# Reading a minibinder interface on a Lentzea TrkA-N domain protein

The target is a TrkA-N domain-containing protein from Lentzea, and the sequence used here may be just one domain of it.

Target sequence: MTDHILVIGYGDTGRCAVNAVLAAQPDARLTVLDIDLFAVVEAMANGASAILGDGRDRCALDEAAIDAADRVIVAVPDDLAAFLITRAVRPYNPDAVIVVVIREAENHALFLSSDATSVHIRHPDELT

Starting minibinder, 64 residues long: HLSPEEKEARERRGIEFVKLLIRKHKRVIKRMSPKKLDELIDHMAEVFFLKKRLVKRIIKELLQ

In silico complex, binder last:
Amino acid sequence: MTDHILVIGYGDTGRCAVNAVLAAQPDARLTVLDIDLFAVVEAMANGASAILGDGRDRCALDEAAIDAADRVIVAVPDDLAAFLITRAVRPYNPDAVIVVVIREAENHALFLSSDATSVHIRHPDELT
Amino acid sequence: HLSPEEKEARERRGIEFVKLLIRKHKRVIKRMSPKKLDELIDHMAEVFFLKKRLVKRIIKELLQ
Repeated sequence: MTDHILVIGYGDTGRCAVNAVLAAQPDARLTVLDIDLFAVVEAMANGASAILGDGRDRCALDEAAIDAADRVIVAVPDDLAAFLITRAVRPYNPDAVIVVVIREAENHALFLSSDATSVHIRHPDELT
Repeated sequence: HLSPEEKEARERRGIEFVKLLIRKHKRVIKRMSPKKLDELIDHMAEVFFLKKRLVKRIIKELLQ
């Protein structure tokens, strides 16, 4: 049985998430969703299926097979967008593990009502 | 370090990825400014190991 993993946002955080998934679960079915066609091109080159679209958009989520995803990683660089994406995703898949990465610790409170499974803070100082 | 056969296979795969992207996203690509389109062409050529001229030709042929 192959895990189905959706990564939303393919900037630095999304790229790290994809690389971690490929290393830990090389057989996983990996889909990337990003609003920027340049990111979609890069994700395809890295071996992921890639879809151009907004993570809040129903058509984009349907194309990404959101209802079949086992895990959703929300890695967009804007914390408000991450919150809105998380809210858009959960109704389509009540059982998915939804991991959200945010940039600003003060935004953690937004996710108390979002039904994310976990919320992680990525701070630039922690990368050194 | 790649054999001629491996380089040829890589090129064929890259061409198919470029064609897939162009066909799927024709509308978005047609609306790009000339500067943005040139940046996309450079990017695709770099990441798929293709000559820039080949990517330009593929786009011209597929954007009817």

The site centers on a helical stretch of the target that presents L37, F38, V41, E42, M44 and A45. Nearby lie strand residues A50, I51 and L52, along with E63 on another helix. The surface is mostly nonpolar, with some acidic side chains.

The starting binder meets it with two helices. Helix 1 contributes F17, L21, K24 and H25, while helix 2 contributes K36, E39, L40, H43, M44, V47 and F48. Both chains happen to have a methionine at position 44.

Each design below makes one replacement in the running best and is compared with it. All structures and binding effects here are computed, not measured.

1. What does K24M do on the binder's first helix? Computed binding stays about level. The lysine forms a salt bridge with target E63, whereas the uncharged methionine finds no consistent partner. This suggests that the bridge adds little overall, as can happen when charged groups give up contact with water in order to pair. The starting design remains the running best.

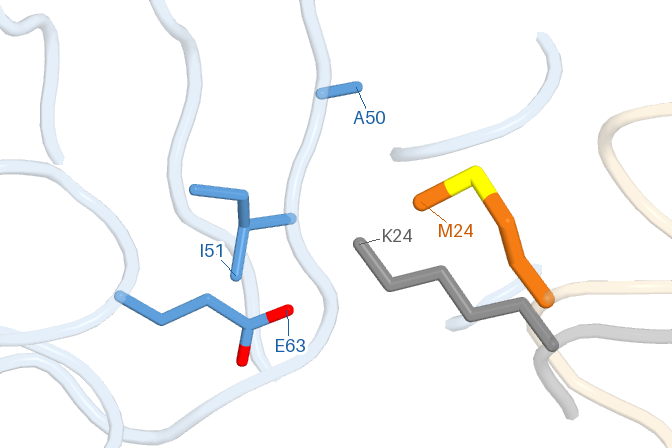
K24M with target A50, I51 and E63, showing the old side chain in gray, the new one in orange and target residues in blue. Each close-up shows one of several predicted models, with close polar atoms joined by dashes; the description keeps to bonds found in a majority of the models.

2. How does L20W fare on the same helix? It underperforms in silico. The leucine only grazes target M44, and with tryptophan there is no reliably predicted binding arrangement. The broad double ring may be hard to accommodate at this edge of the interface, but no dependable new contacts are available to confirm that. L20 stays.

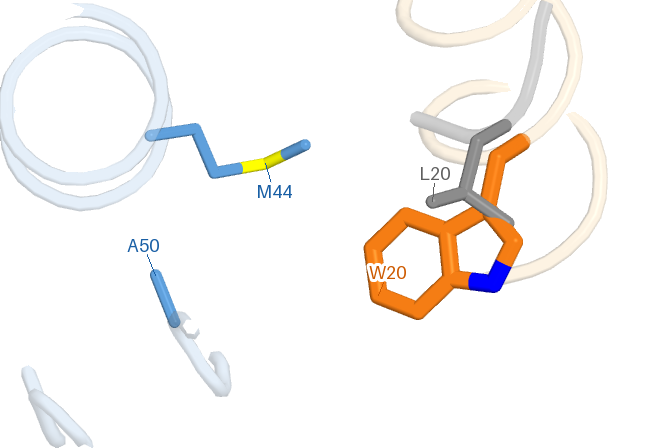
L20W beside target M44 and A50.

3. What about tryptophan one position along, with L21W? Computed binding goes down sharply. Binder L21 rests against target V41 and M44, where its branched, nonpolar side chain matches its neighbors. The variant cannot be placed on the target with confidence. A likely reading is that a space suited to leucine has too little room for tryptophan.

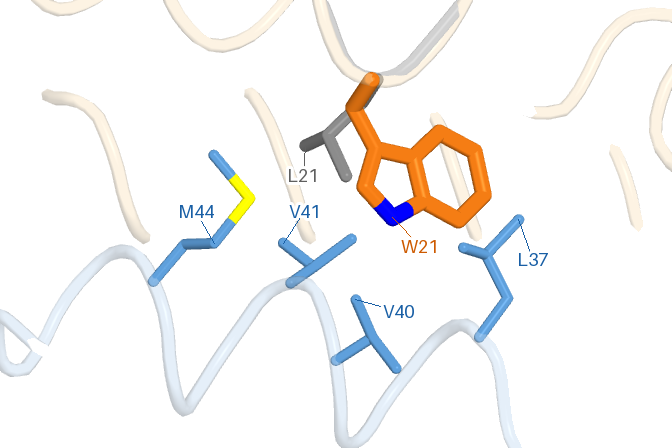
L21W laid onto the earlier design's pose, with target L37, V40, V41 and M44.

4. What happens on the second helix with H43K? This replacement is computed to be favorable. The histidine lies against target F38 and V41 and makes a hydrogen bond to the F38 backbone. Lysine gives up that bond and the V41 contact, but stays against F38 and reaches target E42, forming a salt bridge. Its hydrocarbon stem and positive tip seem well matched to an aromatic ring with an acid nearby. H43K enters the running best.

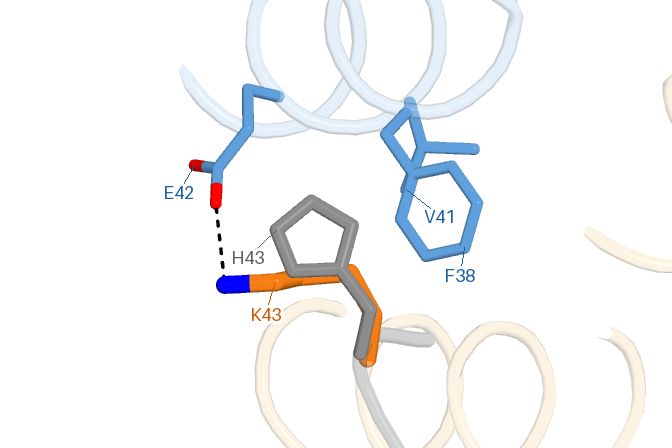
H43K with target F38, V41 and E42.

5. How does the design respond to F17E on helix 1? Computed binding goes down. Phenylalanine sits against target M44, which the glutamate hardly reaches. Helix 2 is affected too: binder V47 gains a contact with target V41, while binder F48 loses its contact with target A45. Trading an aromatic surface for a charge beside methionine probably accounts for the cost, and the replacement is dropped.

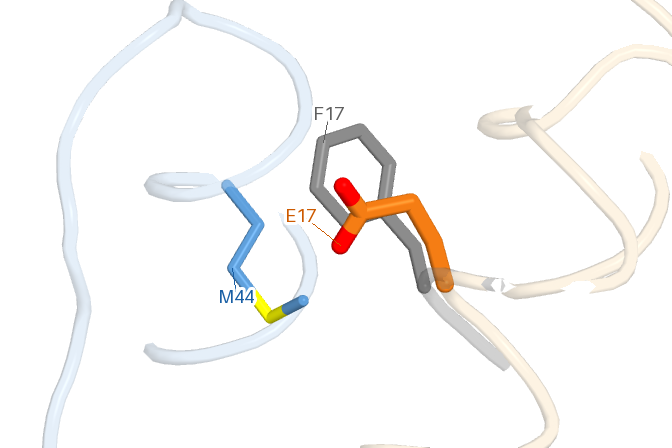
F17E next to target M44.

6. What comes of K36F on helix 2? The design underperforms in silico by a wide margin. Binder K36 leans on target F38, a reminder that lysine offers a nonpolar stem as well as a charge. Two phenylalanine rings could pair in principle, yet this variant has no dependable predicted placement. The contacts do not explain so large a loss.

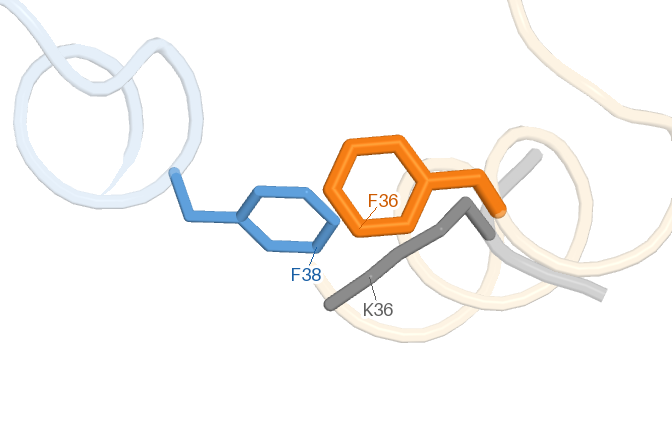
K36F next to target F38.

7. Does it matter which positive residue sits at binder position 24, as in K24R? Arginine is computed to be unfavorable. The salt bridge to target E63 disappears, and the new side chain merely brushes target A50. Methionine also loses that bridge, at no evident cost, so the missing bridge is an incomplete explanation. Arginine's broader charged tip may be awkward here, and the running best keeps lysine.

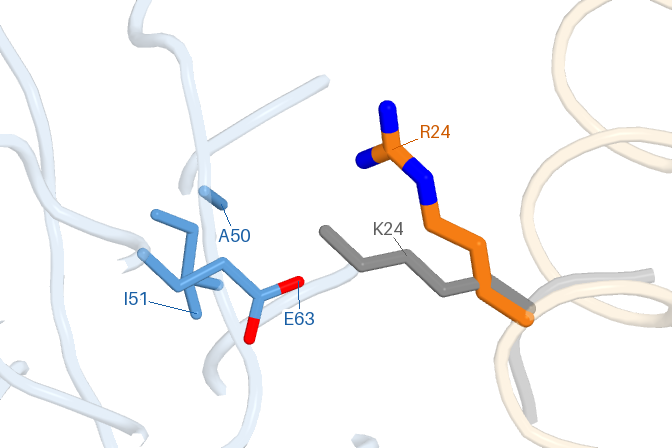
K24R with target A50, I51 and E63.

8. What is the effect of L40F on helix 2? Computed binding goes down steeply. Binder L40 nestles against target L37 and F38, and with phenylalanine in its place the predicted complex becomes uncertain. Both side chains are hydrophobic, which points to size or shape as the difficulty: a rigid, flat ring may not fit where a branched leucine does.

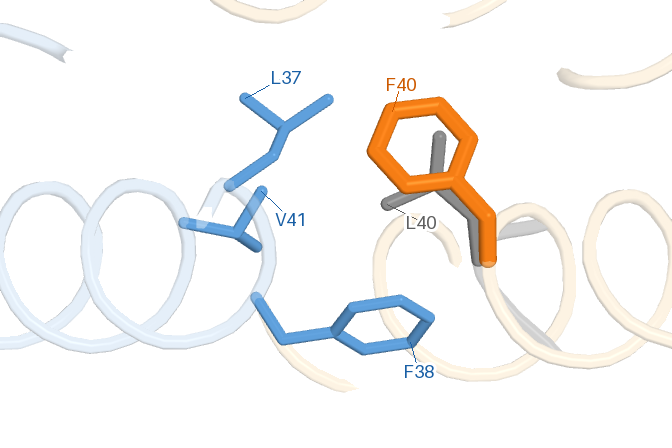
L40F laid onto the earlier design's pose, with target L37, F38 and V41.

9. Where does H25V take the design? It is computed to be strongly unfavorable. From helix 1, the histidine touches both target L37 and L52, spanning the helical and strand parts of the site. The valine variant yields no trustworthy bound structure. Valine may be too short to cover that span, and its branching close to the backbone also makes it less comfortable in a helix.

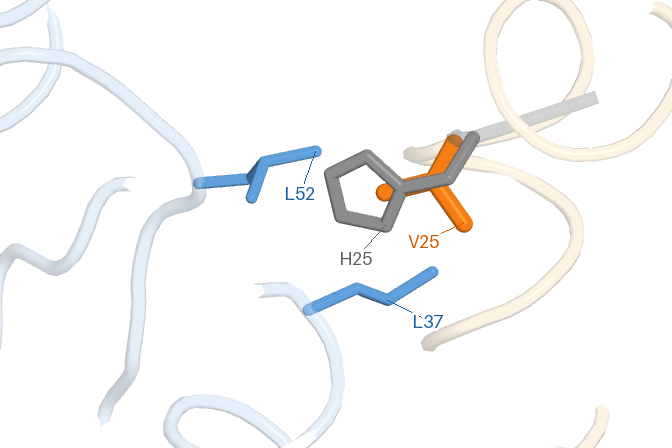
H25V with target L37 and L52.

10. What about V28R, a turn farther along helix 1? This design underperforms badly in silico. Binder V28 makes only glancing contact with target L37 and L52, yet arginine leaves the binder without a well-defined position on the target. A long, charged side chain plausibly fits poorly beside those leucines. Light contact does not mean that a position will accept anything.

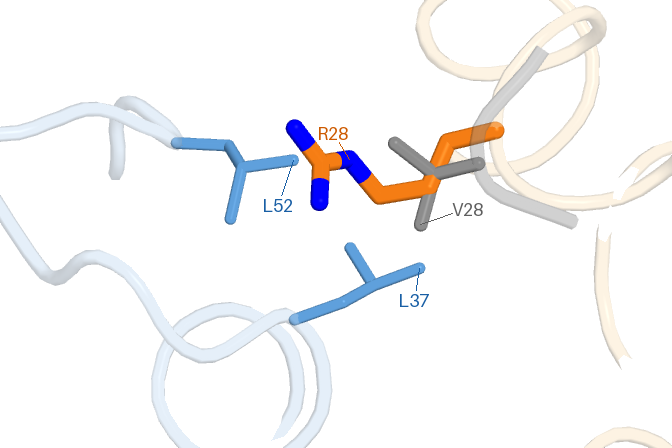
V28R with target L37 and L52.

11. What does adding a hydroxyl through F17Y do? Computed binding goes up. Tyrosine lies against target M44 just as phenylalanine does, preserving the pairing of aromatic ring and methionine that glutamate removes. No new hydrogen bond to the target appears, so the contacts leave the gain unexplained. F17Y joins H43K in the running best.

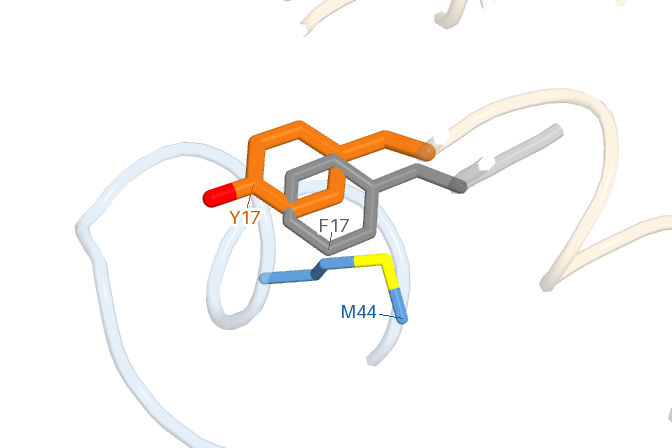
F17Y next to target M44.

12. How does a flexible side chain behave at binder position 40, with L40M? It is computed to be unfavorable. Methionine touches target L37 and F38, the same partners as leucine, so the identity of the contacts cannot account for the difference. Leucine may fill the space more snugly, or methionine may sacrifice more freedom when held still. L40 is retained.

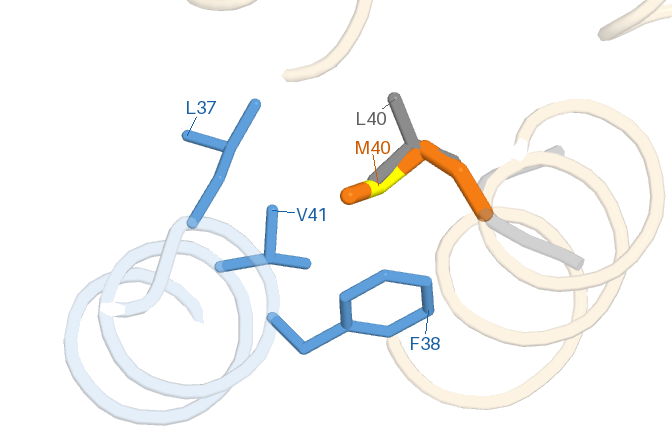
L40M with target L37, F38 and V41.

13. What if K43H restores the histidine, now that the binder carries Y17? Computed binding goes down. Histidine recovers its hydrogen bond to the backbone of target F38 and its contact with target V41, but the salt bridge to target E42 is gone. The comparison favors lysine in both directions, supporting the idea that reaching E42 is worth more than the histidine's contacts. K43 stays.

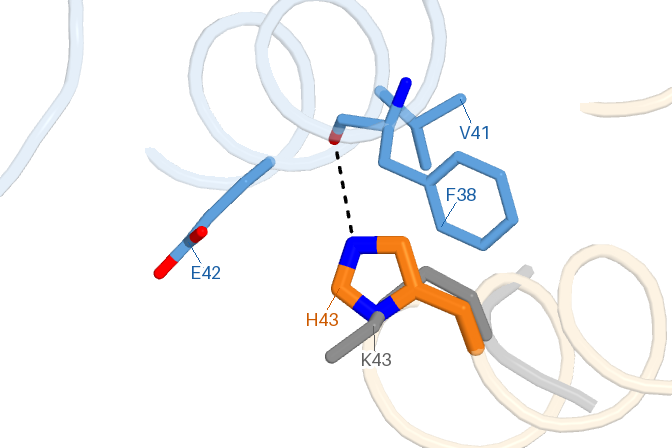
K43H with target F38, V41 and E42.

14. How does lysine do a turn earlier on helix 2, with L40K? It underperforms severely in silico. Leucine's fit against target L37 and F38 gives way to a complex that cannot be modelled with confidence. Burying a charge against these nonpolar residues is probably costly. Taken with phenylalanine and methionine, the result suggests that this position depends on both leucine's oily character and its shape.

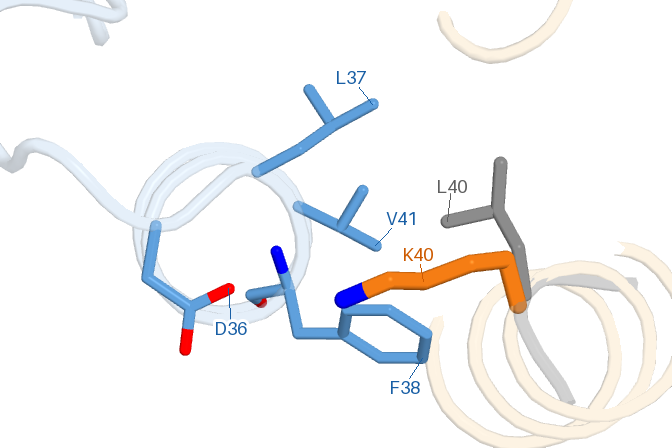
L40K laid onto the earlier design's pose, with target D36, L37, F38 and V41.

15. What follows from F48N on helix 2? The replacement is computed to be highly unfavorable. In the running best, binder F48 covers target V41, M44 and A45. Asparagine is smaller and polar, and no reliable docking arrangement emerges for it. The ring probably serves as a hydrophobic anchor that a short amide cannot supply.

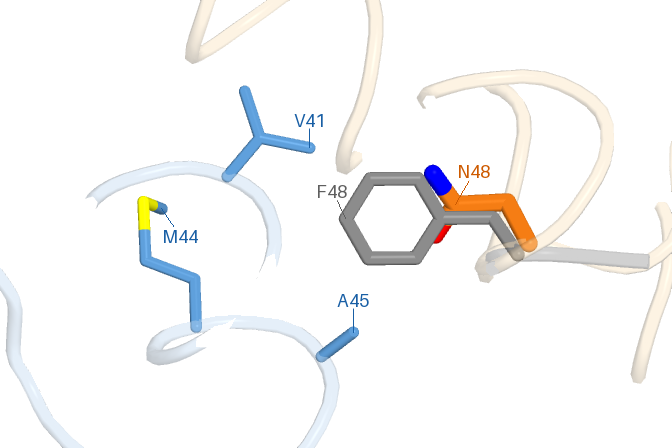
F48N with target V41, M44 and A45.

16. What does a different ring do at binder position 25, with H25Y? The design outperforms the running best in silico. Tyrosine keeps the contacts with target L37 and L52 and adds a hydrogen bond to the L52 backbone. Its longer reach and polar tip likely let it cover the leucines while engaging the strand, a reading that also fits the loss with short valine. H25Y is carried forward.

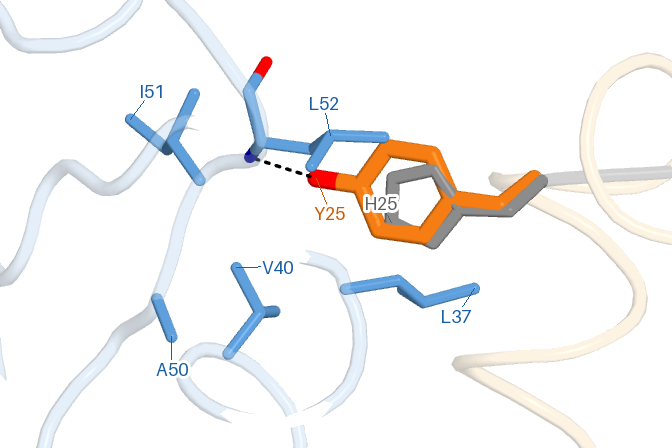
H25Y with target L37, V40, A50, I51 and L52.

17. And what does tyrosine do at binder position 20, with L20Y? Computed binding is essentially unchanged. The ring settles against target M44, which leucine only skims. Meanwhile, binder L21 loses contact with target V41, and binder F48 loses contact with target M44, so the gain and losses may cancel. Tyrosine is tolerated where tryptophan is not, but the running best keeps L20.

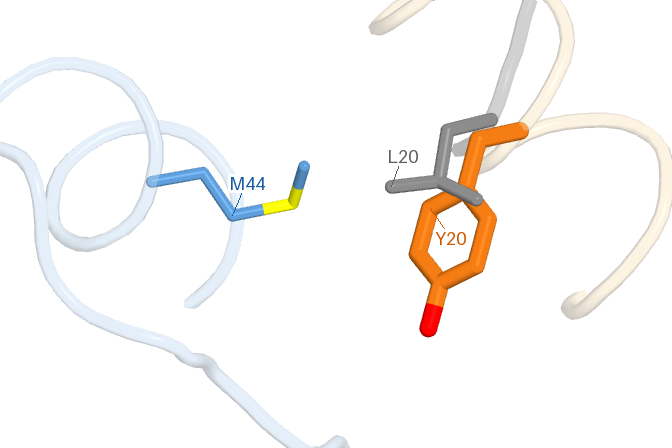
L20Y next to target M44.

The best design overall is that of paragraph 16, which carries F17Y + H25Y + H43K. It far outperforms the starting design in silico, and its interface is predicted with confidence.

Final sequence: HLSPEEKEARERRGIEYVKLLIRKYKRVIKRMSPKKLDELIDKMAEVFFLKKRLVKRIIKELLQ

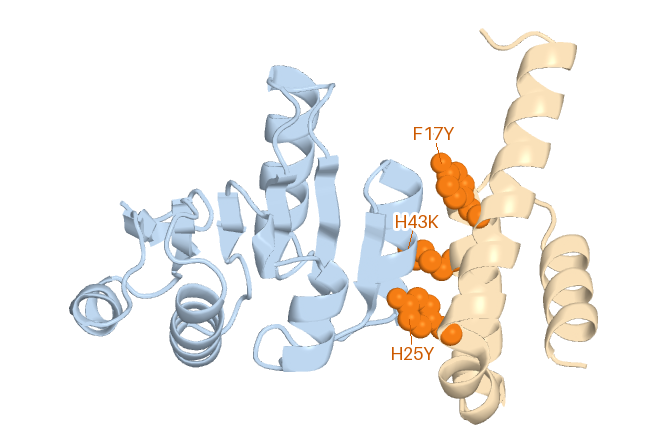
The whole final complex, with the target in pale blue, the binder in pale orange and the side chains that differ from the start as orange spheres.

For this target, the predictions favor a binder with a closely fitted hydrophobic center. That means leucine at binder position 21 against target V41 and M44, leucine at 40 against target L37 and F38, and phenylalanine at 48 across target V41, M44 and A45. Binder I29, E39, M44 and V47 also touch the target in the final model, though no design tests them.

Around that center, the predictions favor side chains that combine nonpolar surface with a polar tip. Binder Y25 covers target L37 and L52 and bonds to the strand backbone, binder K43 lies on target F38 and pairs with E42, and binder Y17 rests on target M44. Binder K36 and V28 are worth keeping, although each is compared with only one alternative. There is some latitude at binder position 24, which accepts methionine, and at 20, which accepts tyrosine.

The choices computed to be unfavorable in the binder are oversized rings at 20, 21 and 40, phenylalanine at 36, charges at 17, 28 and 40, and the smaller valine at 25 or asparagine at 48. Even conservative replacements call for care, since arginine at 24 and methionine at 40 both lower predicted binding.